Minibinder design against a flavin reductase-like domain protein from Desulfofundulus thermosubterraneus

Target sequence: MVSGRDEDKFALTGFTPQPATKVQAPLIAECPVNIECRVNQIISLGSHDMFISEILAVHVDEAVLDEKGRIDVRKMEPVAFVAGQYWAVTRHLADMGFARPKK

Starting binder, 76 residues: SRKVYDFEDEDEDEEEKKDLLSQLSSIFSALFGENVVKIDEKGIWIIPGPVDEPVEDMSVALSPNGLPIVLKPKSQ

A model of the two together, with the target as the first chain:
């Protein structure tokens, strides 16, 4: 892991920090989703640590919500990183389970 | 503008909060795999790699292109 501080992340990315409502960690203004968490437990896995946290608040940019208040994945413009390349996720093909046998 | 869901406020619509968590769980699993971030009704599990300092709070942001970013309070 790169152990850079949050100041380094903002300087490298140009993202804008914003104060959170329940935690001391900053939020990112440019991110459509920000989740405020309280860490309940840290479990050491050797080369990695697992954070088990309670969700205190979730901030969702209204620009990524549909008329019913649900997240519209297409408005989030997500990408996948495959074989060293970024690929856009742009089209809904089917709901879960459309091709699975019932039995 | 942003919509803020307060998970400590019992007066908010619990069905809407559960639906939100289900949506976020699906999005994070699709983008990062269940071995990096997992979300359920009890909270969020994150495996960011080794951690130098204990933390009591953090925030997790989903960048414009869908990457998770973990933020901690400034240390003094």

The site ran along the target's strands, from Val33 to Val39 and from Asp49 to Val60, and took in neighbouring loops. Three binder strands paired with these segments through backbone hydrogen bonds. The binder's helix lay against target Val33, Val58, Ile71 and Met76, while its C-terminal stretch reached target Phe10, Pro26 and Ile28. All structures here were computer models of the complex, and all binding outcomes were predicted from them rather than measured.

Replacements always refer to the binder. Each variant was built on and compared with the current lead, initially the starting binder.

Variant 1. The replacement p.Gly49Glu changed a loop glycine that only grazed target Ser47, His48 and Asp49. Predicted binding was unchanged, and the variant was not kept. The glutamate made only marginal contact with target Lys9, suggesting that its charge had found no firm partner.

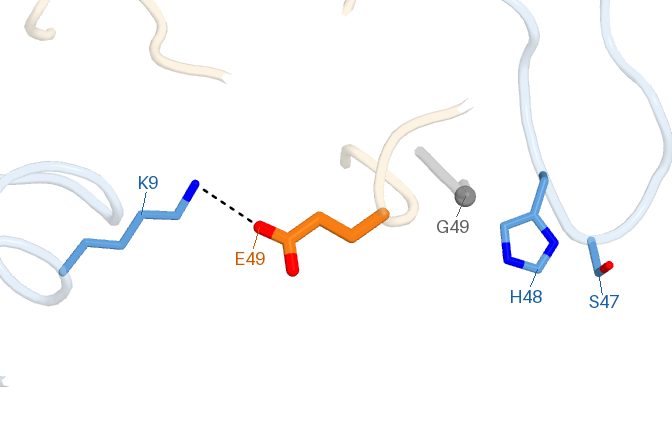
The p.Gly49Glu site with target Lys9, Ser47 and His48, showing the old side chain in gray, the new one in orange and target residues in blue. The close-ups each come from a single predicted structure, whose polar contacts are dashed; some don't hold up in repeat predictions, and the text doesn't count them.

Variant 2. In p.Met58Val, the original strand residue hydrogen-bonded through its backbone to target Cys37 and rested against Cys37, Val39 and Phe51. The change was predicted to be tolerated but was not adopted. Valine lost the Cys37 packing and kept the rest, so a shorter hydrophobic residue well suited to strands apparently sufficed.

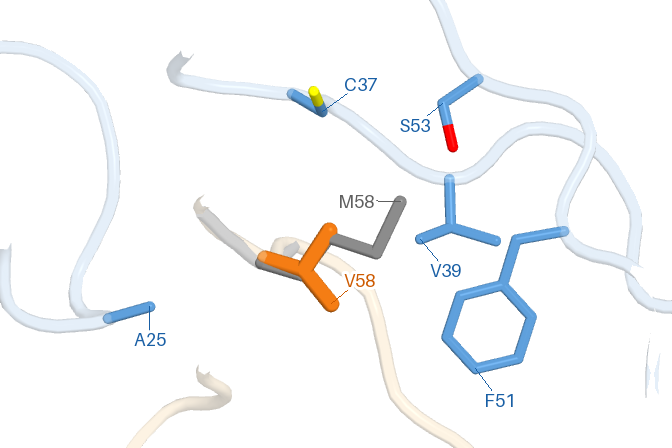
Position 58 in p.Met58Val, beside target Cys37, Val39 and Phe51.

Variant 3. This combined p.Ile47Leu and p.Leu67Glu. Ile47 had lain against target Leu45, His48 and Met50, whereas Leu67 had no lasting target contact. Predicted binding was improved, and the variant became the current lead. Leu47 retained the contacts with His48 and Met50, Glu67 stayed off the interface, and binder Asp57 gained a salt bridge to target Arg38. That bridge had also appeared in variant 2 without benefit, so the contacts offered no clear explanation, and neither replacement could be credited alone.

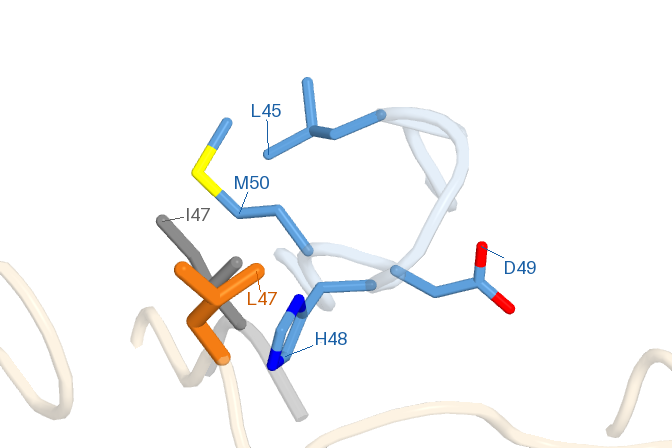
The p.Ile47Leu replacement near target Leu45, His48 and Met50.

Variant 4. The helix replacement p.Leu24Asn removed a leucine that sat against target Val33 and Ile71. It was predicted to be damaging and was dropped. Asparagine hardly reached Ile71 and lost Val33. A short polar amide was probably a poor match for this hydrophobic patch, which offered few side-chain hydrogen-bond partners.

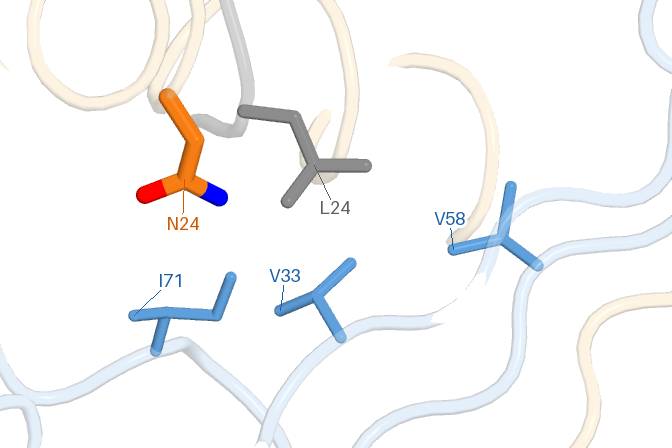
Target Val33, Val58 and Ile71 around p.Leu24Asn.

Variant 5. Before p.Arg2Tyr, the arginine in the first strand hydrogen-bonded to the backbone of target Ile28, Ala29 and Cys31 and touched Val60. Predicted binding was unchanged, so arginine stayed. Tyrosine kept the bonds to Ala29 and Cys31 and lay along target His59, Val60 and Asp61. The broader packing may have offset the lost bond.

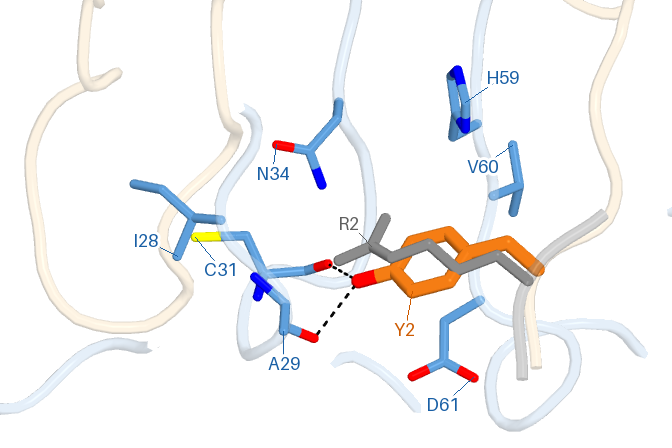
The p.Arg2Tyr replacement among target Ile28, Ala29, Cys31, His59, Val60 and Asp61.

Variant 6. Three replacements came together: p.Phe28Ser, p.Pro64Leu and p.Leu71Tyr. Phe28, in the helix, had contacted target Val33 and Met76. Pro64, in a loop, had touched target Pro32, Met76 and Pro78 and bonded to the Val79 backbone. Leu71, in the last strand, had met target Phe10, Pro26 and Ile28. Predicted binding was reduced, and the set was discarded. Ser28 made no stable contact, Leu64 kept only Pro32, and Tyr71 lost Phe10. Loss of hydrophobic packing was a plausible cause, although no single replacement could be blamed.

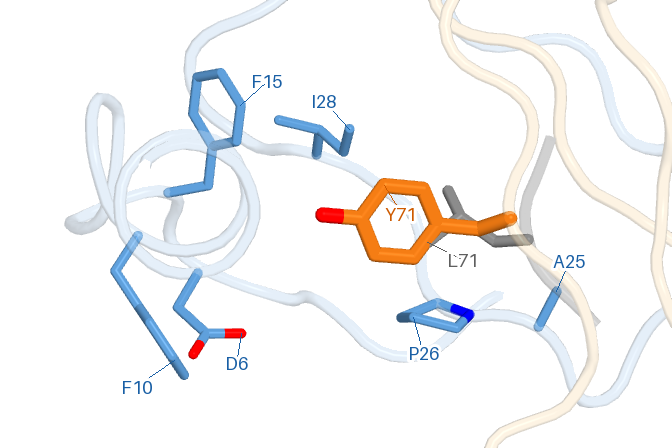
Position 71 in p.Leu71Tyr, with target Phe10, Pro26 and Ile28.

Variant 7. Here p.Trp45Tyr accompanied p.Gly49Glu and p.Pro68Met. The strand residue Trp45 had rested on target Ile52, Gly49 had skimmed target His48 and Asp49, and Pro68 had no persistent contact. The combination was predicted to be advantageous and was carried forward as the current lead. Contacts at these positions stayed the same, but binder Arg2, Leu24 and Phe28 gained packing against target Ala29, Val58 and Ile35, respectively. The binder may have settled more closely onto the target. Glu49 alone had been neutral in variant 1, but the individual contributions here remained unresolved.

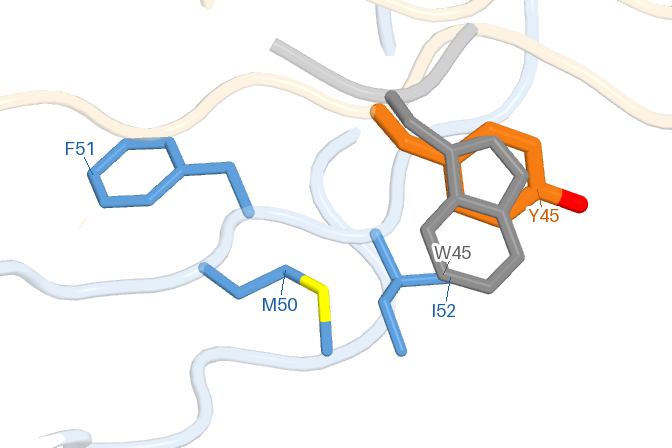
The p.Trp45Tyr replacement next to target Met50, Phe51 and Ile52.

Variant 8. With p.Glu49Tyr, an aromatic ring replaced the loop glutamate that lightly brushed target His48 and Asp49. The replacement was predicted to be tolerated, and the current lead stood. Tyrosine settled against His48, but contact at this apparently peripheral position seemed to matter little.

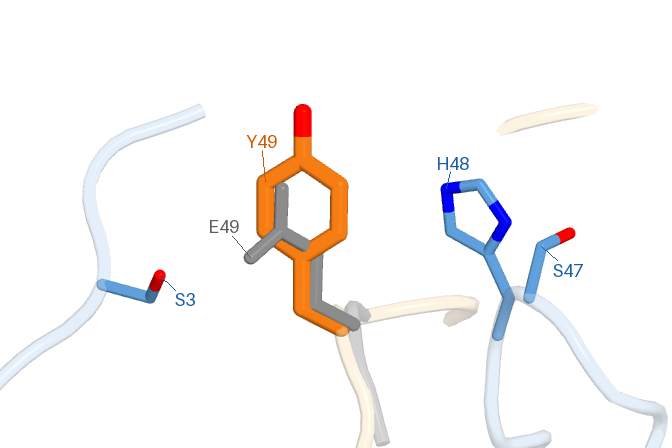
Target Ser47 and His48 beside p.Glu49Tyr.

Variant 9. This variant carried p.Lys42Asn, p.Gly43Met and p.Val55His. Lys42 and Gly43, at the entry to the third strand, had made glancing contact around target Ser53 and Glu54, and the loop residue Val55 had touched target Phe51. Predicted binding was unchanged, and none was retained. Asn42 formed a backbone bond with target Ile55, Met43 lay against Ser53 and Glu54, and His55 still met Phe51. Binder Pro48 and Val51 lost hydrogen bonds to target Asp49, so gains and losses may have cancelled.

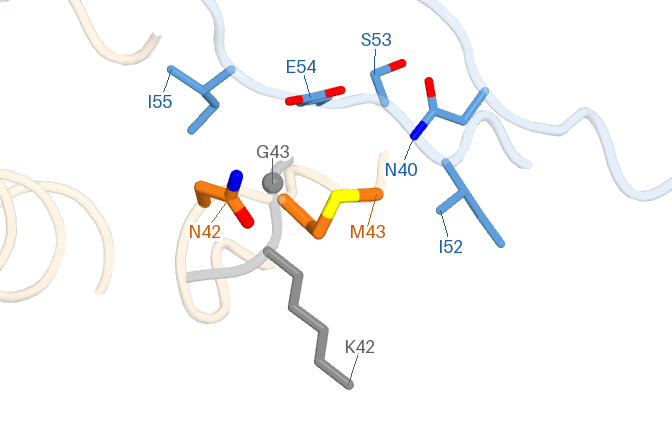
The p.Lys42Asn and p.Gly43Met replacements along target Ser53, Glu54 and Ile55.

Variant 10. In p.Leu24Met, the outgoing helix leucine contacted target Val33, Val58 and Ile71. The change was predicted to be tolerated, though leucine was kept. Methionine retained Val58 and exchanged the other partners for target Ile35. Together with variant 4, this suggested that hydrophobic bulk mattered more here than exact shape.

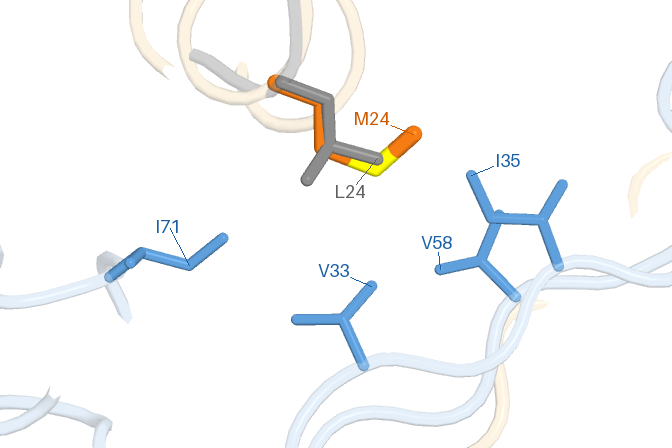
Position 24 in p.Leu24Met, facing target Val33, Ile35, Val58 and Ile71.

Variant 11. The replacement p.Leu71Ala shortened the side chain that touched target Phe10, Pro26 and Ile28. Predicted binding was unchanged, and the variant was set aside. Alanine reached only Pro26. The other contacts thus appeared dispensable, making the loss of Phe10 alone an unlikely explanation for variant 6.

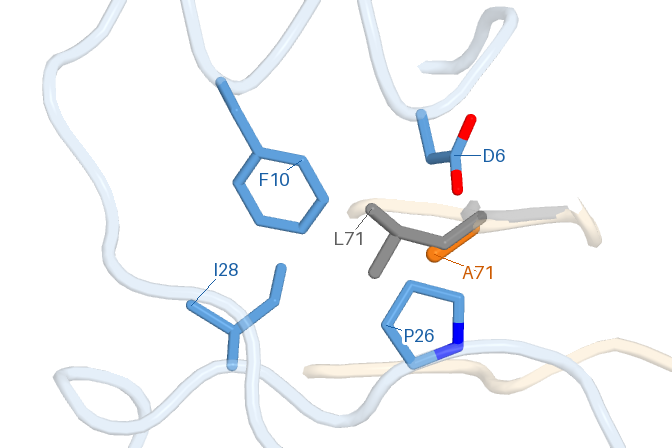
The p.Leu71Ala replacement with target Phe10, Pro26 and Ile28.

Variant 12. The replacements were p.Lys3Arg, p.Tyr45Val and p.Pro73Val. Lys3 had paired with the backbone of target Val60 and touched Leu65, Tyr45 had rested on target Ile52, and Pro73, in the tail, had met target Gln24 and Ala25. The set was predicted to be tolerated but was not taken up. All these contacts survived, with Val45 adding target Met50 and Val73 adding target Met1. The new side chains probably did much the same work as the old, and a ring at position 45 seemed unnecessary.

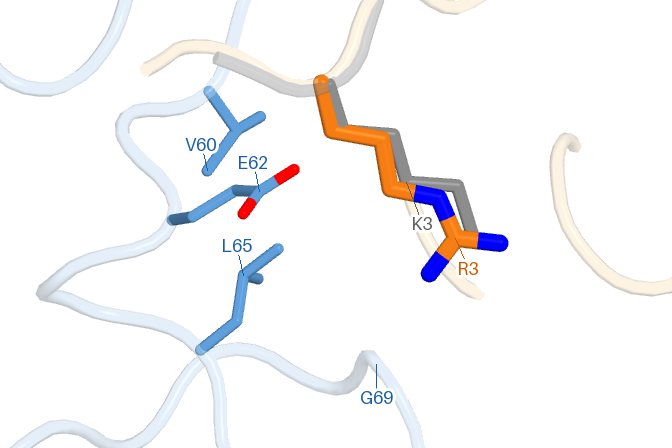
Target Val60, Glu62 and Leu65 around p.Lys3Arg.

Variant 13. This grouped p.Ile44Leu, p.Leu47Ala and p.Pro73Ser. Ile44 had bonded to the backbone of target Ser53 and contacted Cys37 and Ile55. Leu47 had touched target Met50, and Pro73 target Gln24 and Ala25. Predicted binding was unchanged, leaving the current lead in place. Leu44 kept its partners and added target Ile35, Ala47 only grazed Met50, and Ser73 preserved its contacts. Either the packing at position 47 was minor or the gain at position 44 compensated.

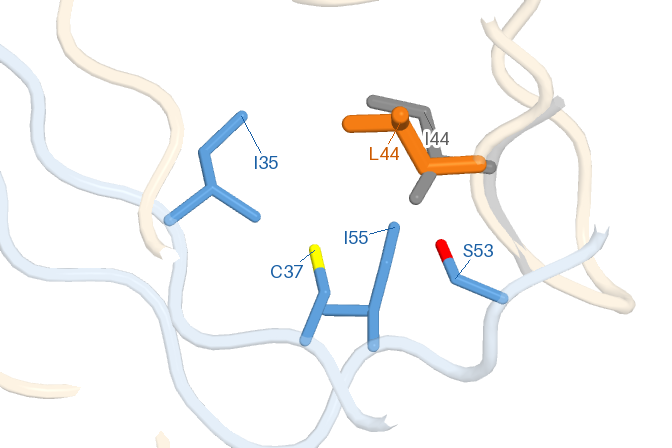
The p.Ile44Leu replacement among target Ile35, Cys37, Ser53 and Ile55.

Variant 14. At the N-terminus, p.Ser1Asn replaced a serine joined to target Glu62 by a backbone hydrogen bond and an additional polar contact. It was predicted to be tolerated and was not retained. Asparagine traded the additional bond for packing against Glu62, while the backbone pairing, probably the more useful interaction, persisted.

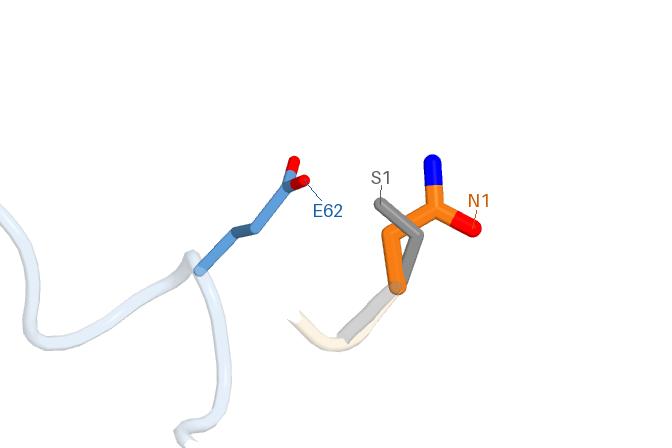
Target Glu62 beside p.Ser1Asn.

Variant 15. In p.Pro48Gln, the proline ending the third strand had a backbone bond to target Asp49 and lay against Phe51. Predicted binding was improved, and this became the current lead. Glutamine kept both interactions, while binder Lys72 replaced binder Ile46 as a packing partner of target Phe51. These contacts did not clearly explain the gain. Proline restricts the backbone and lacks an amide hydrogen, so its removal may have let the strand end sit more comfortably.

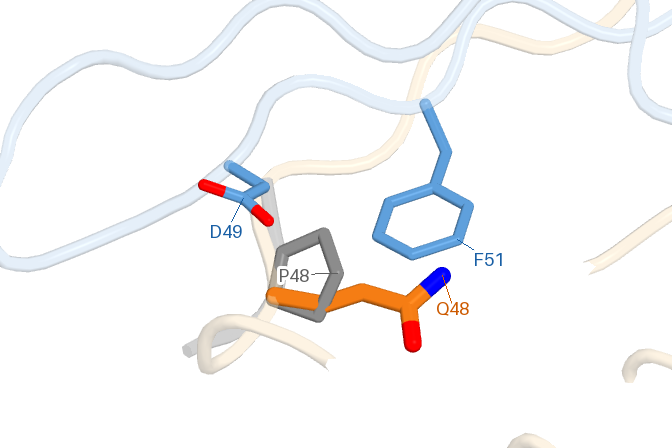
The p.Pro48Gln replacement with target Asp49 and Phe51.

Variant 16. The replacement p.Ile46Leu altered a strand residue held to target Phe51 by backbone hydrogen bonding. Predicted binding was unchanged, and isoleucine remained. Leucine preserved the pairing, as expected for an interaction that did not involve the side chain.

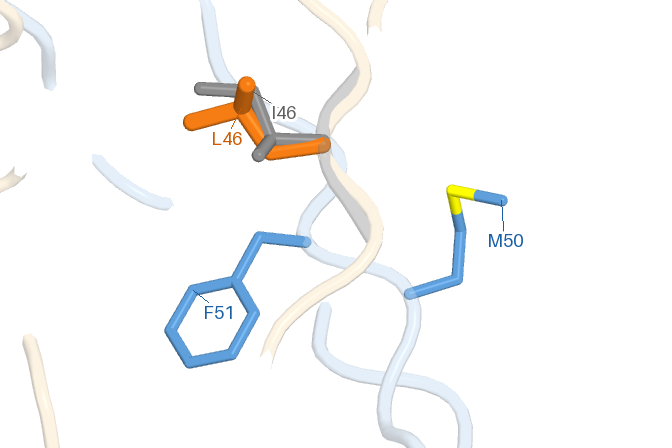
Position 46 in p.Ile46Leu, alongside target Met50 and Phe51.

Variant 17. Here p.Glu8Gln was combined with p.Ile46Leu. The loop residue Glu8 had formed salt bridges with target Lys22 and Arg38 and touched Leu56, while Ile46 had paired with target Phe51. The combination was predicted to be tolerated but was not kept. Gln8 hydrogen-bonded to Lys22 and kept its packing, and Leu46 maintained the pairing. The salt bridges apparently added little beyond a neutral polar contact, perhaps because water competed for the charges.

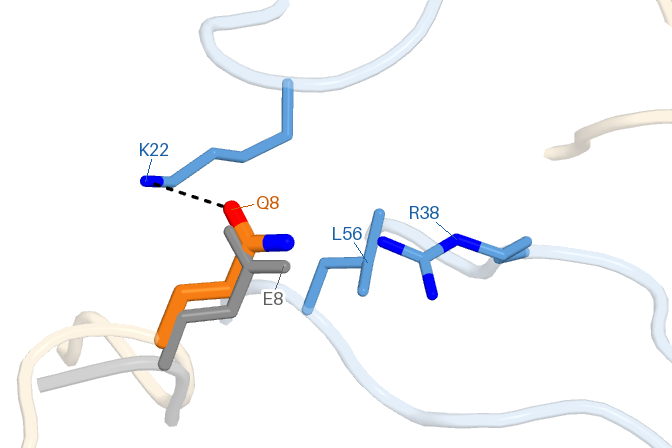
The p.Glu8Gln replacement near target Lys22, Arg38 and Leu56.

Variant 18. Before p.Ser59Asn, the serine in the fourth strand hydrogen-bonded to the backbone of target Pro26. Predicted binding was unchanged, so serine stayed. Asparagine kept that bond, added others to target Asn34 and the Ile35 backbone, and touched Leu27. Binder Ala61 lost contact with target Ile28, which, along with the cost of burying an amide, may have offset the additions.

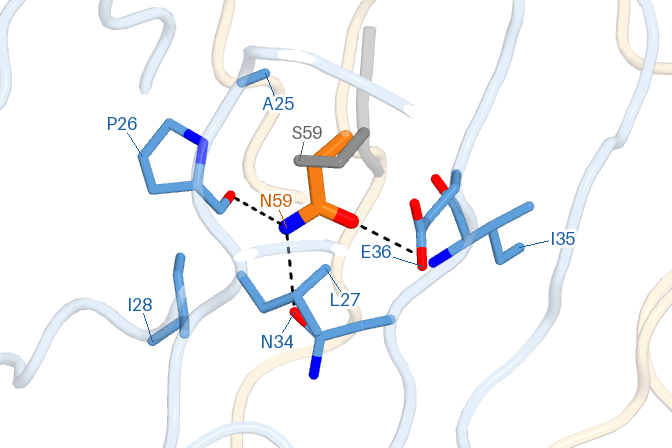
Target Pro26, Leu27, Asn34 and Ile35 around p.Ser59Asn.

Variant 19. This paired p.Ile46Leu with p.Pro64Lys. Ile46 had bonded to the backbone of target Phe51, and Pro64 had rested against target Glu30, Cys31 and Pro32. The pair was predicted to be tolerated and was not adopted. Leu46 kept its bond, while Lys64 touched only Pro32. The wider proline contact therefore seemed inessential, and its loss was an unlikely sole cause of the result in variant 6.

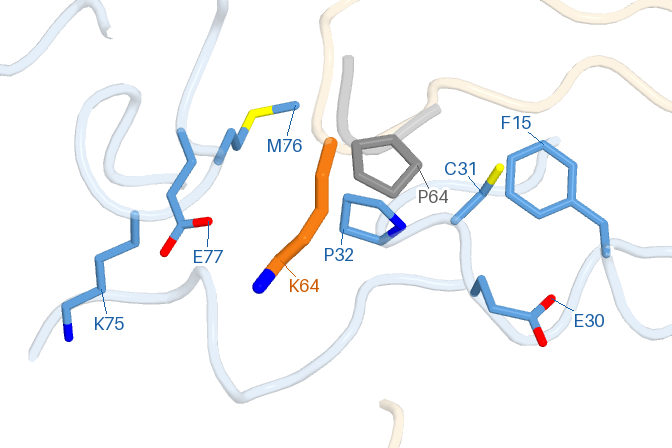
The p.Pro64Lys replacement with target Glu30, Cys31 and Pro32.

The best design overall was variant 15, carrying p.Trp45Tyr, p.Ile47Leu, p.Pro48Gln, p.Gly49Glu, p.Leu67Glu and p.Pro68Met. Its predicted binding was greatly improved over the starting binder, and its interface was modelled with confidence.

Final binder sequence: SRKVYDFEDEDEDEEEKKDLLSQLSSIFSALFGENVVKIDEKGIYILQEPVDEPVEDMSVALSPNGEMIVLKPKSQ

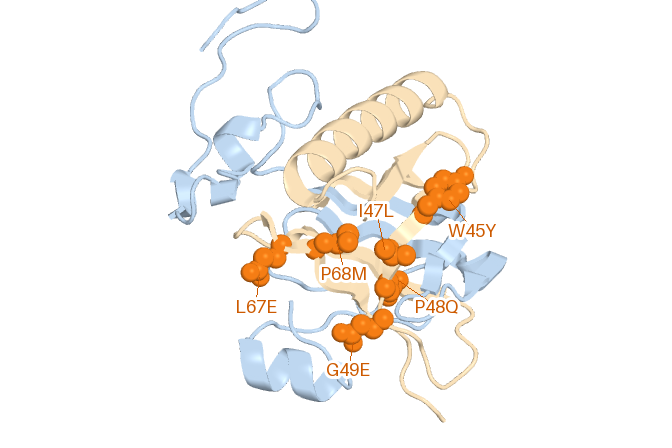
The whole final complex, with the target in pale blue, the binder in pale orange and side chains that differ from the start as orange spheres.

The predictions favored a binder that paired with the target's strands and covered the adjacent hydrophobic surface. Binder positions 3, 5 and 7 bonded to the backbone of target Val60, Val58 and Leu56, positions 44, 46 and 48 to target Ser53, Phe51 and Asp49, and positions 56, 58, 60 and 62 to target Val39, Cys37, Ile35 and Val33. Leucine or isoleucine suited positions 44 and 46, and methionine or valine suited position 58. Glutamine was preferred to proline at position 48.

In the helix, the models favored leucine or methionine at position 24, facing the patch around target Val58. Binder Leu20, Ile27 and Phe28 extended this hydrophobic face, and Tyr5 and Phe7 added aromatic packing, although none of these was tested alone. Positions 1, 2, 8, 49, 59 and 71 accepted alternatives, and extra contacts at positions 49 and 59 brought no predicted benefit. The changes to avoid were a short polar residue such as asparagine at position 24 and the combination of Ser28, Leu64 and Tyr71, which stripped hydrophobic contact from several parts of the interface at once.